The target was a PX domain-containing protein from Oomycota.

Target sequence: MHPTKSSFPLNCIQTSVIDARKDARHTEYGIRVYFNLSGKEKVVYRRFSAFLQLQHLAQRHFQDRAYCCGGDRNCLLTKFLEPLFENTEFPKLHGAVFGKNSRAVVRVRLHFLNSFLIQLEEALCKIPPAIITRCENEGCKMTKLIKSFYGHVDL

Starting minibinder sequence: MLKNMTRREVRRRLRRLERRLQRFFRRRRRNGAGKKFSRKERRQVRSILRQFDRLMDYYDKNFRRRR

Predicted complex (target, then binder):
Amino acid sequence: MHPTKSSFPLNCIQTSVIDARKDARHTEYGIRVYFNLSGKEKVVYRRFSAFLQLQHLAQRHFQDRAYCCGGDRNCLLTKFLEPLFENTEFPKLHGAVFGKNSRAVVRVRLHFLNSFLIQLEEALCKIPPAIITRCENEGCKMTKLIKSFYGHVDL
Amino acid sequence: MLKNMTRREVRRRLRRLERRLQRFFRRRRRNGAGKKFSRKERRQVRSILRQFDRLMDYYDKNFRRRR
């Protein structure tokens, strides 16, 4: 058994949003990713829009009823993950009160993004390991999406 | 004036404000609201953001280690 460097099953990761940093025109949020199996961690920086895109792509994936994970008509992850992505509300504060890089907006977004990551971790932990293994072996688009969001780590 | 709150109480209030914002955006989505906020909606969002900011200042002052 030698799948290509599948060193972090999705149900063996802990995450949190630990900081924000400003690039010239954007705020990036630092995601601390801890890998239970190796004990190693990394920080991946993502813009707020990357979280929105993750949600959009996940919703499209589950709506398309794509065959993956060896599933019949649905991704095997649908019942574990679709409710999270359907019910998540990220605050789009489109200049309604403050600029997108203001301290108040960044603080609120940090809180919401952290709450989302906690819920995603909880949802992933409920997935039976056999389903995770099958999805990874079958090239499931949803597992690839989430791993790419965490920086496509092979540790 | 915020005073005499524990870490747990501050986190609880922050979570309440988070839920208020979530309900605000969910209602807008269900109702098909456009991109622009009404004057009432701007006041609501501004109030929530200010309360978040005040609670975070309290948290940083009282529960975060200085370097």

All structures and outcomes here, including any statement about binding, were computed rather than measured.

## Design 1: position 57

With p.Asp57Trp, the design scored below the starting binder. Asp57, on the binder's second helix, had formed salt bridges with the target's Arg103 and Arg107. Tryptophan is bulky and cannot supply that negative charge, which may have mattered, but the variant had no reliable pose in which to check.

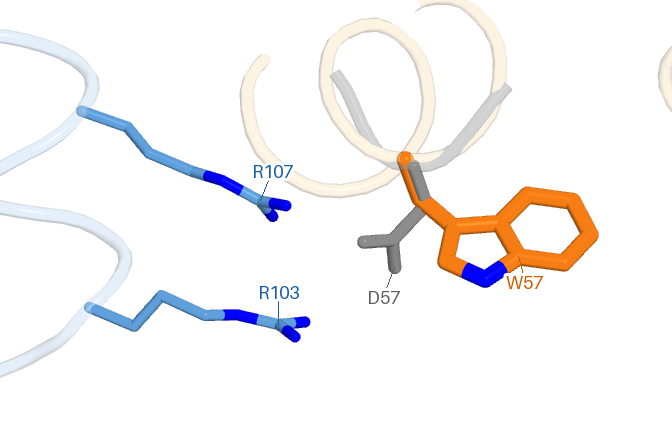
Replacement p.Asp57Trp overlaid on the earlier pose near Arg103 and Arg107, with the old side chain gray, the new one orange and target residues blue. Here and below, any dashes link polar atoms that lie close in one sampled model; a bond that most other predictions lack is treated as absent in the text.

## Design 2: position 57

The replacement p.Asp57Glu also scored below the start, and its placement on the target was uncertain. Glutamate kept the charge while adding one methylene group. Together with design 1, this suggested that pairing with the target's two arginines depended on aspartate's short reach as well as its charge.

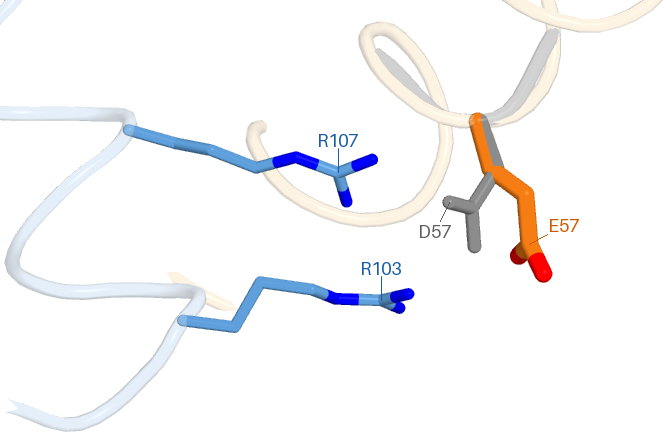
Replacement p.Asp57Glu overlaid on the earlier pose near target Arg103 and Arg107.

## Design 3: position 53

A design carrying p.Asp53Leu scored about level with the start and was not kept. Asp53, one helical turn from Asp57, had made salt bridges with target Arg103 and Arg107, a backbone hydrogen bond with Arg107 and a contact with Ala104. Leucine instead lay against Ala104, Arg107 and Val108, while the binder's Phe52 gained contact with target Phe112. The added nonpolar packing may have offset the lost charge pairs.

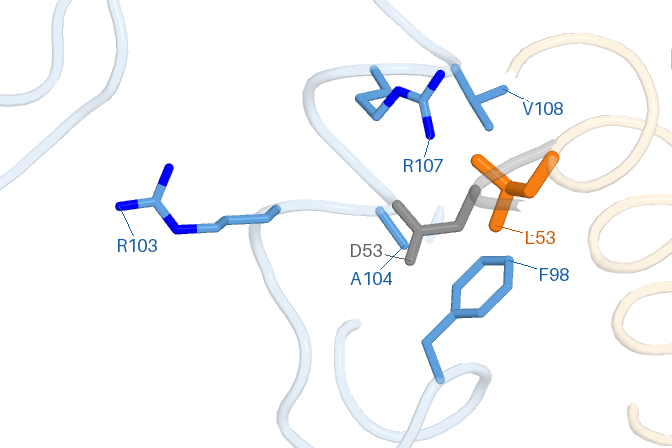
Replacement p.Asp53Leu beside target Arg103, Ala104, Arg107 and Val108.

## Design 4: position 18

Introducing p.Glu18Gln gave a design that scored far below the start. Glu18, on the binder's first helix, had hydrogen-bonded to target His111 and Ser115 and rested against His111 and Phe112. Glutamine is neutral but nearly the same shape and can still form hydrogen bonds. With no dependable pose, the size of the drop went unexplained.

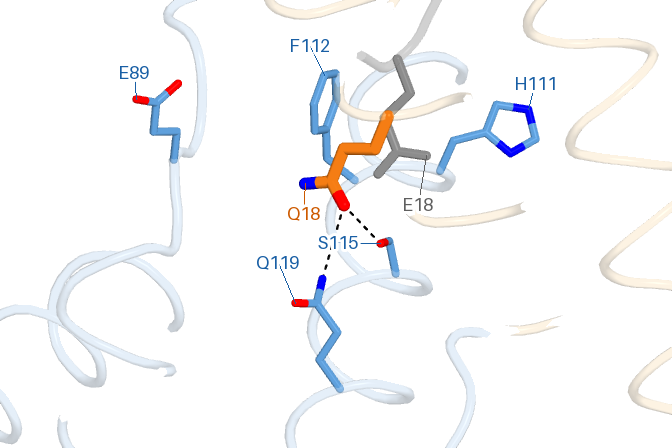
Replacement p.Glu18Gln beside target His111, Phe112 and Ser115.

## Design 5: positions 22 and 53

Together, p.Gln22Phe and p.Asp53Tyr scored far below the start. The binder's Gln22 had touched target Phe112, and Asp53 had paired with Arg103 and Arg107. Both became large aromatic residues, and the complex could not be modelled with confidence. Since leucine had been tolerated at 53, crowding seemed a likelier cause than lost charge alone, though either replacement could have been responsible.

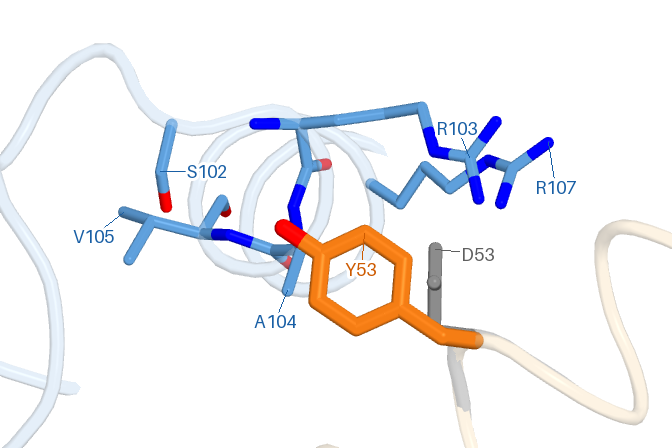
Replacement p.Asp53Tyr overlaid on the earlier pose near target Arg103, Ala104 and Arg107.

## Design 6: position 56

With p.Met56Glu, the design scored far below the start and had no well-defined pose. Met56, on the binder's second helix, had lain against target Arg107. An acid might seem a natural partner for arginine, but this position probably needed nonpolar contact. Glutamate also added negative charge close to the binder's own Asp53, Asp57 and Asp60.

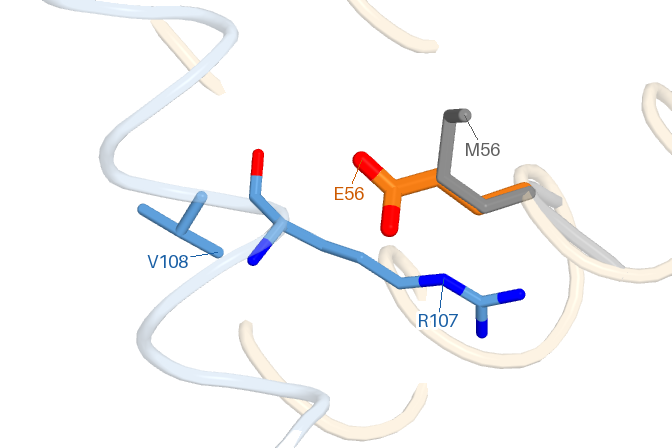
Replacement p.Met56Glu overlaid on the earlier pose near target Arg107 and Val108.

## Design 7: positions 25 and 26

The pair p.Phe25Lys and p.Arg26Met scored far below the start. On the binder's first helix, Phe25 had covered the target loop residues Pro91, Lys92 and Leu93, while Arg26 had hydrogen-bonded to the backbone of Asn87 and touched Glu89. No trustworthy pose emerged. Putting a positive charge where a ring had met a largely nonpolar patch was a plausible cause, but the two effects could not be separated.

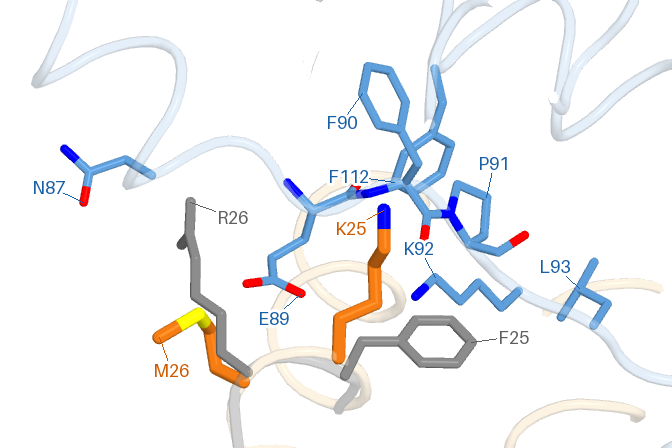
Replacements p.Phe25Lys and p.Arg26Met overlaid on the earlier pose near target Asn87, Glu89, Pro91, Lys92 and Leu93.

## Design 8: positions 46 and 57

Combining p.Arg46Phe with p.Asp57Trp produced a design that scored far below the start, again without a reliable pose. The binder's Arg46 had leaned on target Val97 and Phe98, and Asp57 had bridged the two arginines. The drop exceeded that for Trp57 alone, hinting that a rigid ring at 46 added a cost despite its nonpolar neighbors. Phe46 was never tested by itself.

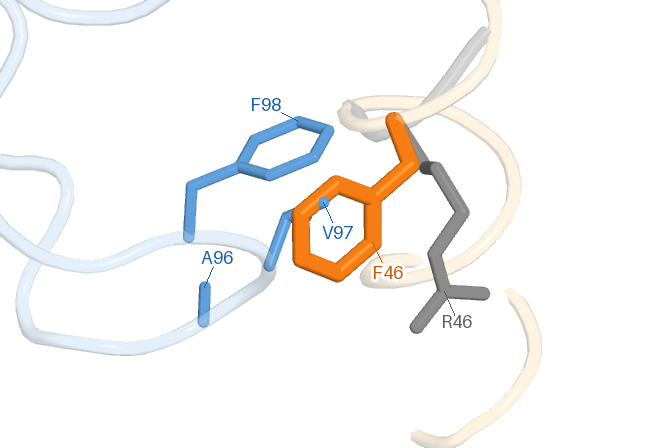
Replacement p.Arg46Phe overlaid on the earlier pose near target Val97 and Phe98.

## Design 9: position 46

The single replacement p.Arg46Thr scored roughly even with the start and was not carried forward. Threonine preserved the contacts with target Val97 and Phe98 and added a hydrogen bond to the Val97 backbone. Elsewhere, the binder's Phe37 and Arg42 reached Gly95 and Arg50 reached Phe98, while Arg26 lost its bond to Asn87. Position 46 apparently needed neither arginine's length nor its charge.

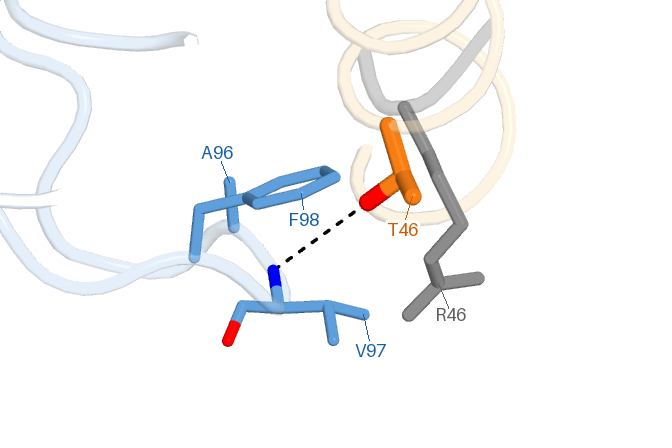
Replacement p.Arg46Thr beside target Ala96, Val97 and Phe98.

## Design 10: position 49

With p.Leu49Gln, the design scored far below the start. Leu49, on the binder's second helix, had nestled among the target's Leu93, Phe98 and Val108. These hydrophobic side chains offer an amide no hydrogen-bond partners, so burying glutamine there was probably costly. The variant's position on the target was left unresolved.

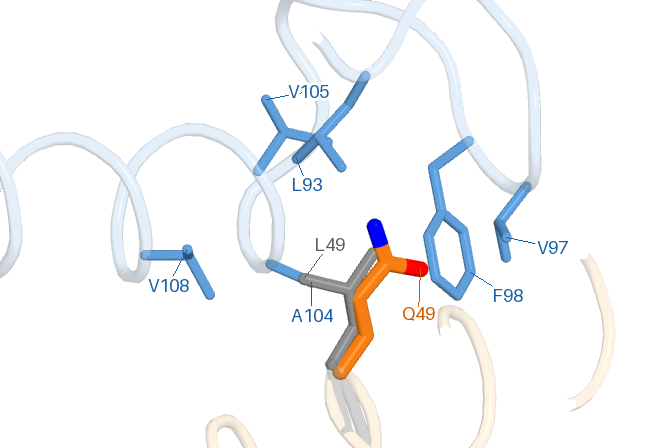
Replacement p.Leu49Gln overlaid on the earlier pose near target Leu93, Phe98 and Val108.

## Design 11: positions 37 and 52

A design with p.Phe37His and p.Phe52Thr scored far below the start and could not be placed with confidence. Phe37, in the binder's loop, had only grazed target Lys92, whereas Phe52 on the second helix had sat against Val108 and His111. Losing that better-seated ring was the more obvious suspect, although neither replacement was tested alone.

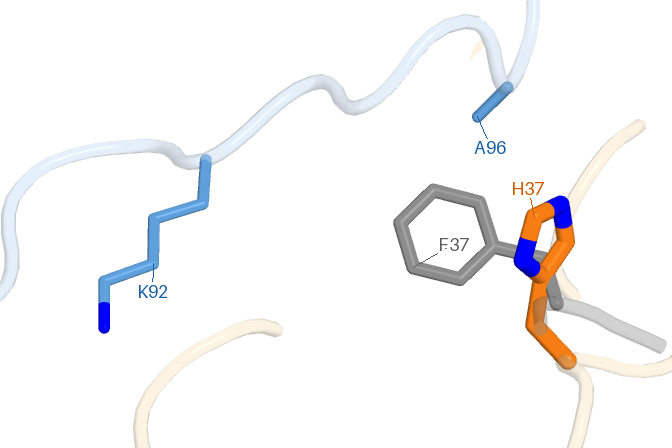
Replacement p.Phe37His overlaid on the earlier pose near target Lys92 and Ala96.

## Design 12: position 21

The replacement p.Leu21Lys scored far below the start. Leu21, on the binder's first helix, had made a nonpolar contact with target Phe112. Lysine likely brought a charge into a spot sheltered from water, though the predicted pose was too uncertain to confirm this.

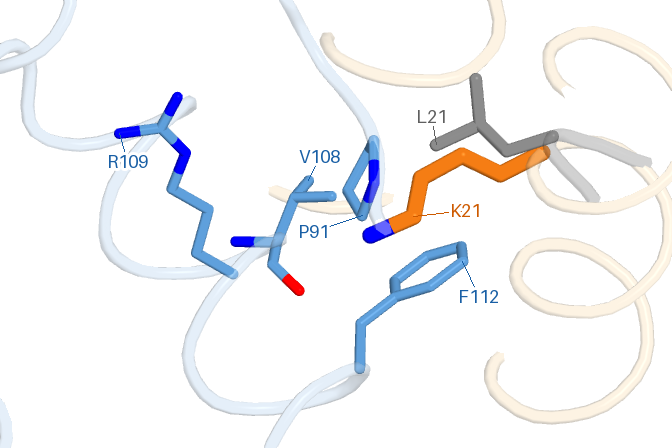
Replacement p.Leu21Lys overlaid on the earlier pose near target Pro91, Val108, Arg109 and Phe112.

## Design 13: positions 18 and 26

Made together, p.Glu18Ser and p.Arg26Lys scored far above the start, and this became the best design so far. Serine kept the hydrogen bond to target His111 and the contact with Phe112 but gave up the bond to Ser115. Lys26 had no persistent target contact, where arginine had reached Asn87 and Glu89.

Meanwhile, the binder's Leu21 gained contact with Leu93, and Gln22 hydrogen-bonded to the Glu89 backbone. The smaller side chains may have let the first helix settle differently, but the contacts did not clearly explain so large a gain, and neither replacement could be credited alone.

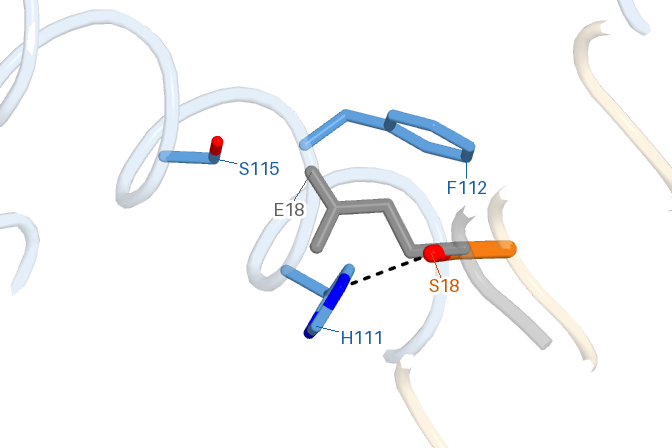
Replacement p.Glu18Ser beside target His111, Phe112 and Ser115.

## Design 14: positions 42 and 53

Adding p.Arg42Lys and p.Asp53Leu gave a design that scored far below design 13, the best design so far. The binder's Arg42 had touched target Val97, but lysine held no lasting contact. Leu53 lost the salt bridges to Arg103 and Arg107 and merely brushed Ala104 and Arg107. Binder Phe52 also left Arg107, although Gln22 gained packing with Glu89. Unlike in design 3, leucine seemed to offer little in return for the lost charge, but Lys42 may have shared in the drop.

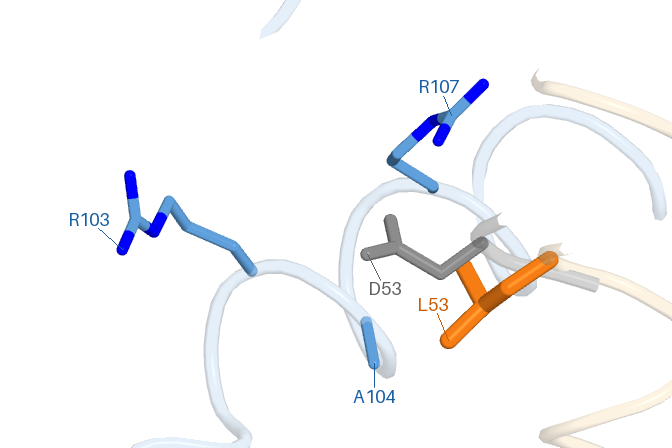
Replacement p.Asp53Leu beside target Arg103, Ala104 and Arg107.

## Design 15: positions 18 and 53

The combination of p.Ser18Glu and p.Asp53Leu scored far below design 13. Glu18 recovered its hydrogen bonds to both His111 and Ser115 of the target, and Leu53 traded salt bridges for packing against Arg103, Ala104 and Arg107. Among other shifts, binder Leu21 lost Leu93 while Leu49 gained it. The restored hydrogen bond did not prevent the drop, which could have come from either replacement or both.

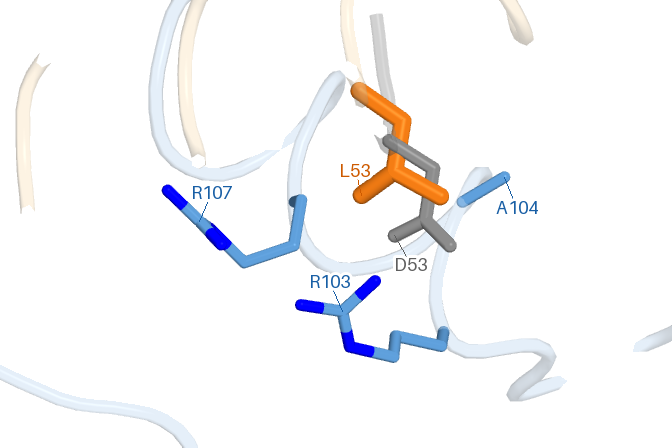
Replacement p.Asp53Leu beside target Arg103, Ala104 and Arg107.

## Design 16: position 56

With p.Met56Phe, the design scored above design 13 and became the best design so far. Methionine had touched only target Arg107, whereas the ring spanned Arg107, Val108 and His111. Its broader nonpolar face probably suited this stretch of target helix, consistent with the poor showing of glutamate here. The gain came even though the binder's Phe52 lost contact with Arg107 and His111, and Leu21 with Leu93.

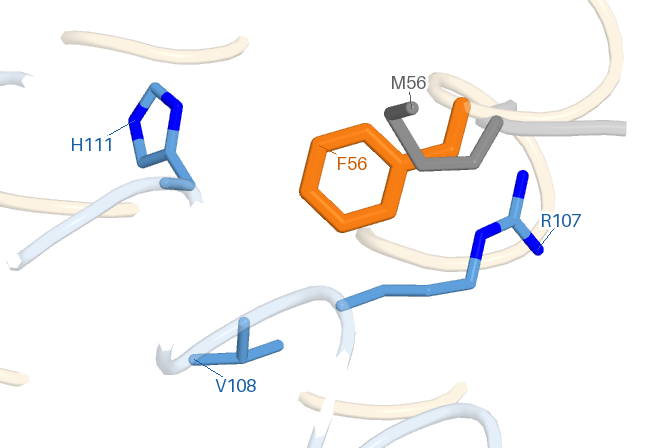
Replacement p.Met56Phe beside target Arg107, Val108 and His111.

## Design 17: position 18

The replacement p.Ser18His scored above design 16 and took over as the best design so far. Histidine retained serine's hydrogen bond to target His111 and contact with Phe112, and it also packed against His111. Elsewhere, binder Phe52 regained His111, Lys26 reached Glu89 and Lys35 reached His94. A flat polar ring may have fitted the two target rings particularly well. Glutamate had touched the same residues, so shape probably mattered more than the mere presence of contacts.

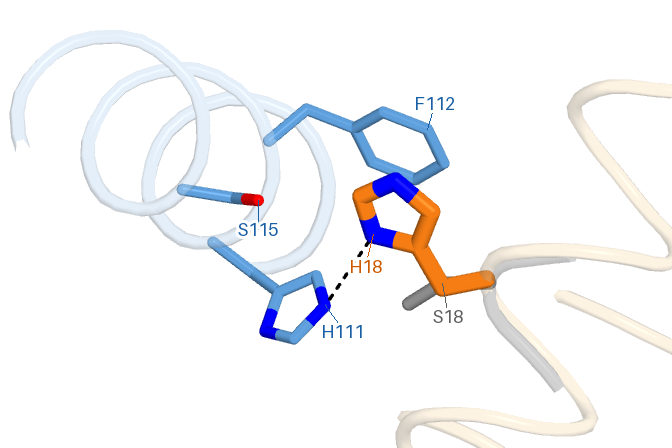
Replacement p.Ser18His beside target His111, Phe112 and Ser115.

## Design 18: position 45

A design carrying p.Val45Ala scored about the same as design 17 and was not kept. On the binder's second helix, alanine still touched target Phe98 as valine had, and nearby Leu49 gained contact with Leu93. A small side chain appeared sufficient here.

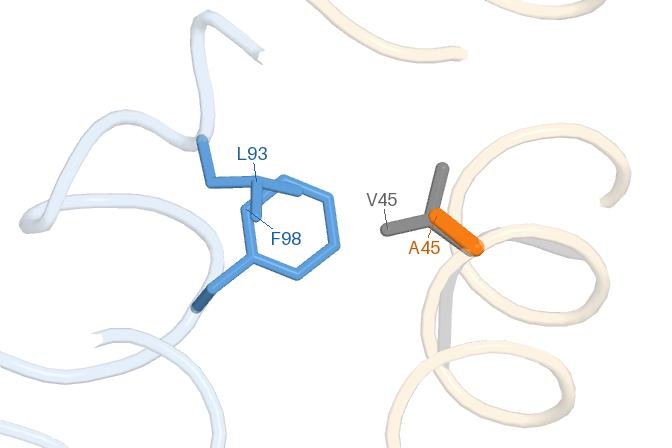
Replacement p.Val45Ala beside target Leu93 and Phe98.

## The resulting binder

Design 17 was the best overall, differing from the start by p.Glu18His, p.Arg26Lys and p.Met56Phe. It scored far above the starting binder, and its interface was predicted with confidence.

Final sequence: MLKNMTRREVRRRLRRLHRRLQRFFKRRRRNGAGKKFSRKERRQVRSILRQFDRLFDYYDKNFRRRR

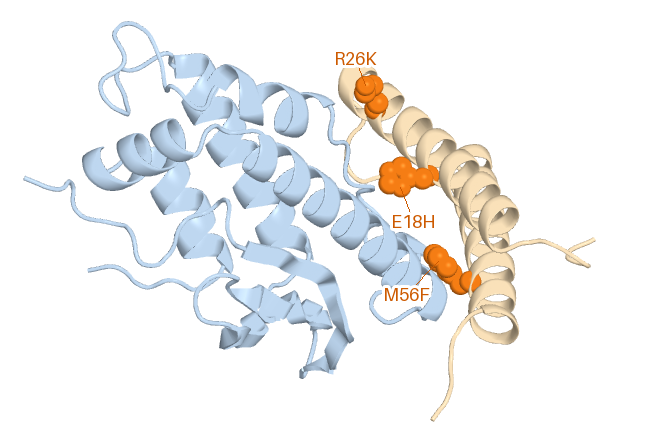
The whole final complex, with the target pale blue, the binder pale orange and side chains that differ from the start as orange spheres.

## What the predictions favored

The predictions favored a hydrophobic center: binder Leu21 against target Pro91 and Phe112, Phe25 over Pro91 to Leu93, Leu49 on Val108, and Phe52 and Phe56 along the helix bearing Val108 and His111. They disfavored polar or charged replacements at these positions, shown singly for 21, 49 and 56 but only in paired changes for 25 and 52.

Beside this center, the best design placed Asp53, Asp57 and Asp60 against the target's Arg103 and Arg107 patch. Aspartate was preferred at 57 over both glutamate and tryptophan. It was also the safer choice at 53, where leucine at best broke even. Asp60 and the salt bridge from binder Arg29 to target Glu89 persisted but were not tested.

At position 18, the predictions favored histidine, which both hydrogen-bonded to and packed against target His111, and they disfavored glutamine. Positions 45 and 46, near target Phe98, accepted smaller side chains without benefit. Added aromatic bulk helped at 18 and 56, whereas designs that introduced it at 22, 46, 53 or 57 all scored lower, mostly as paired changes.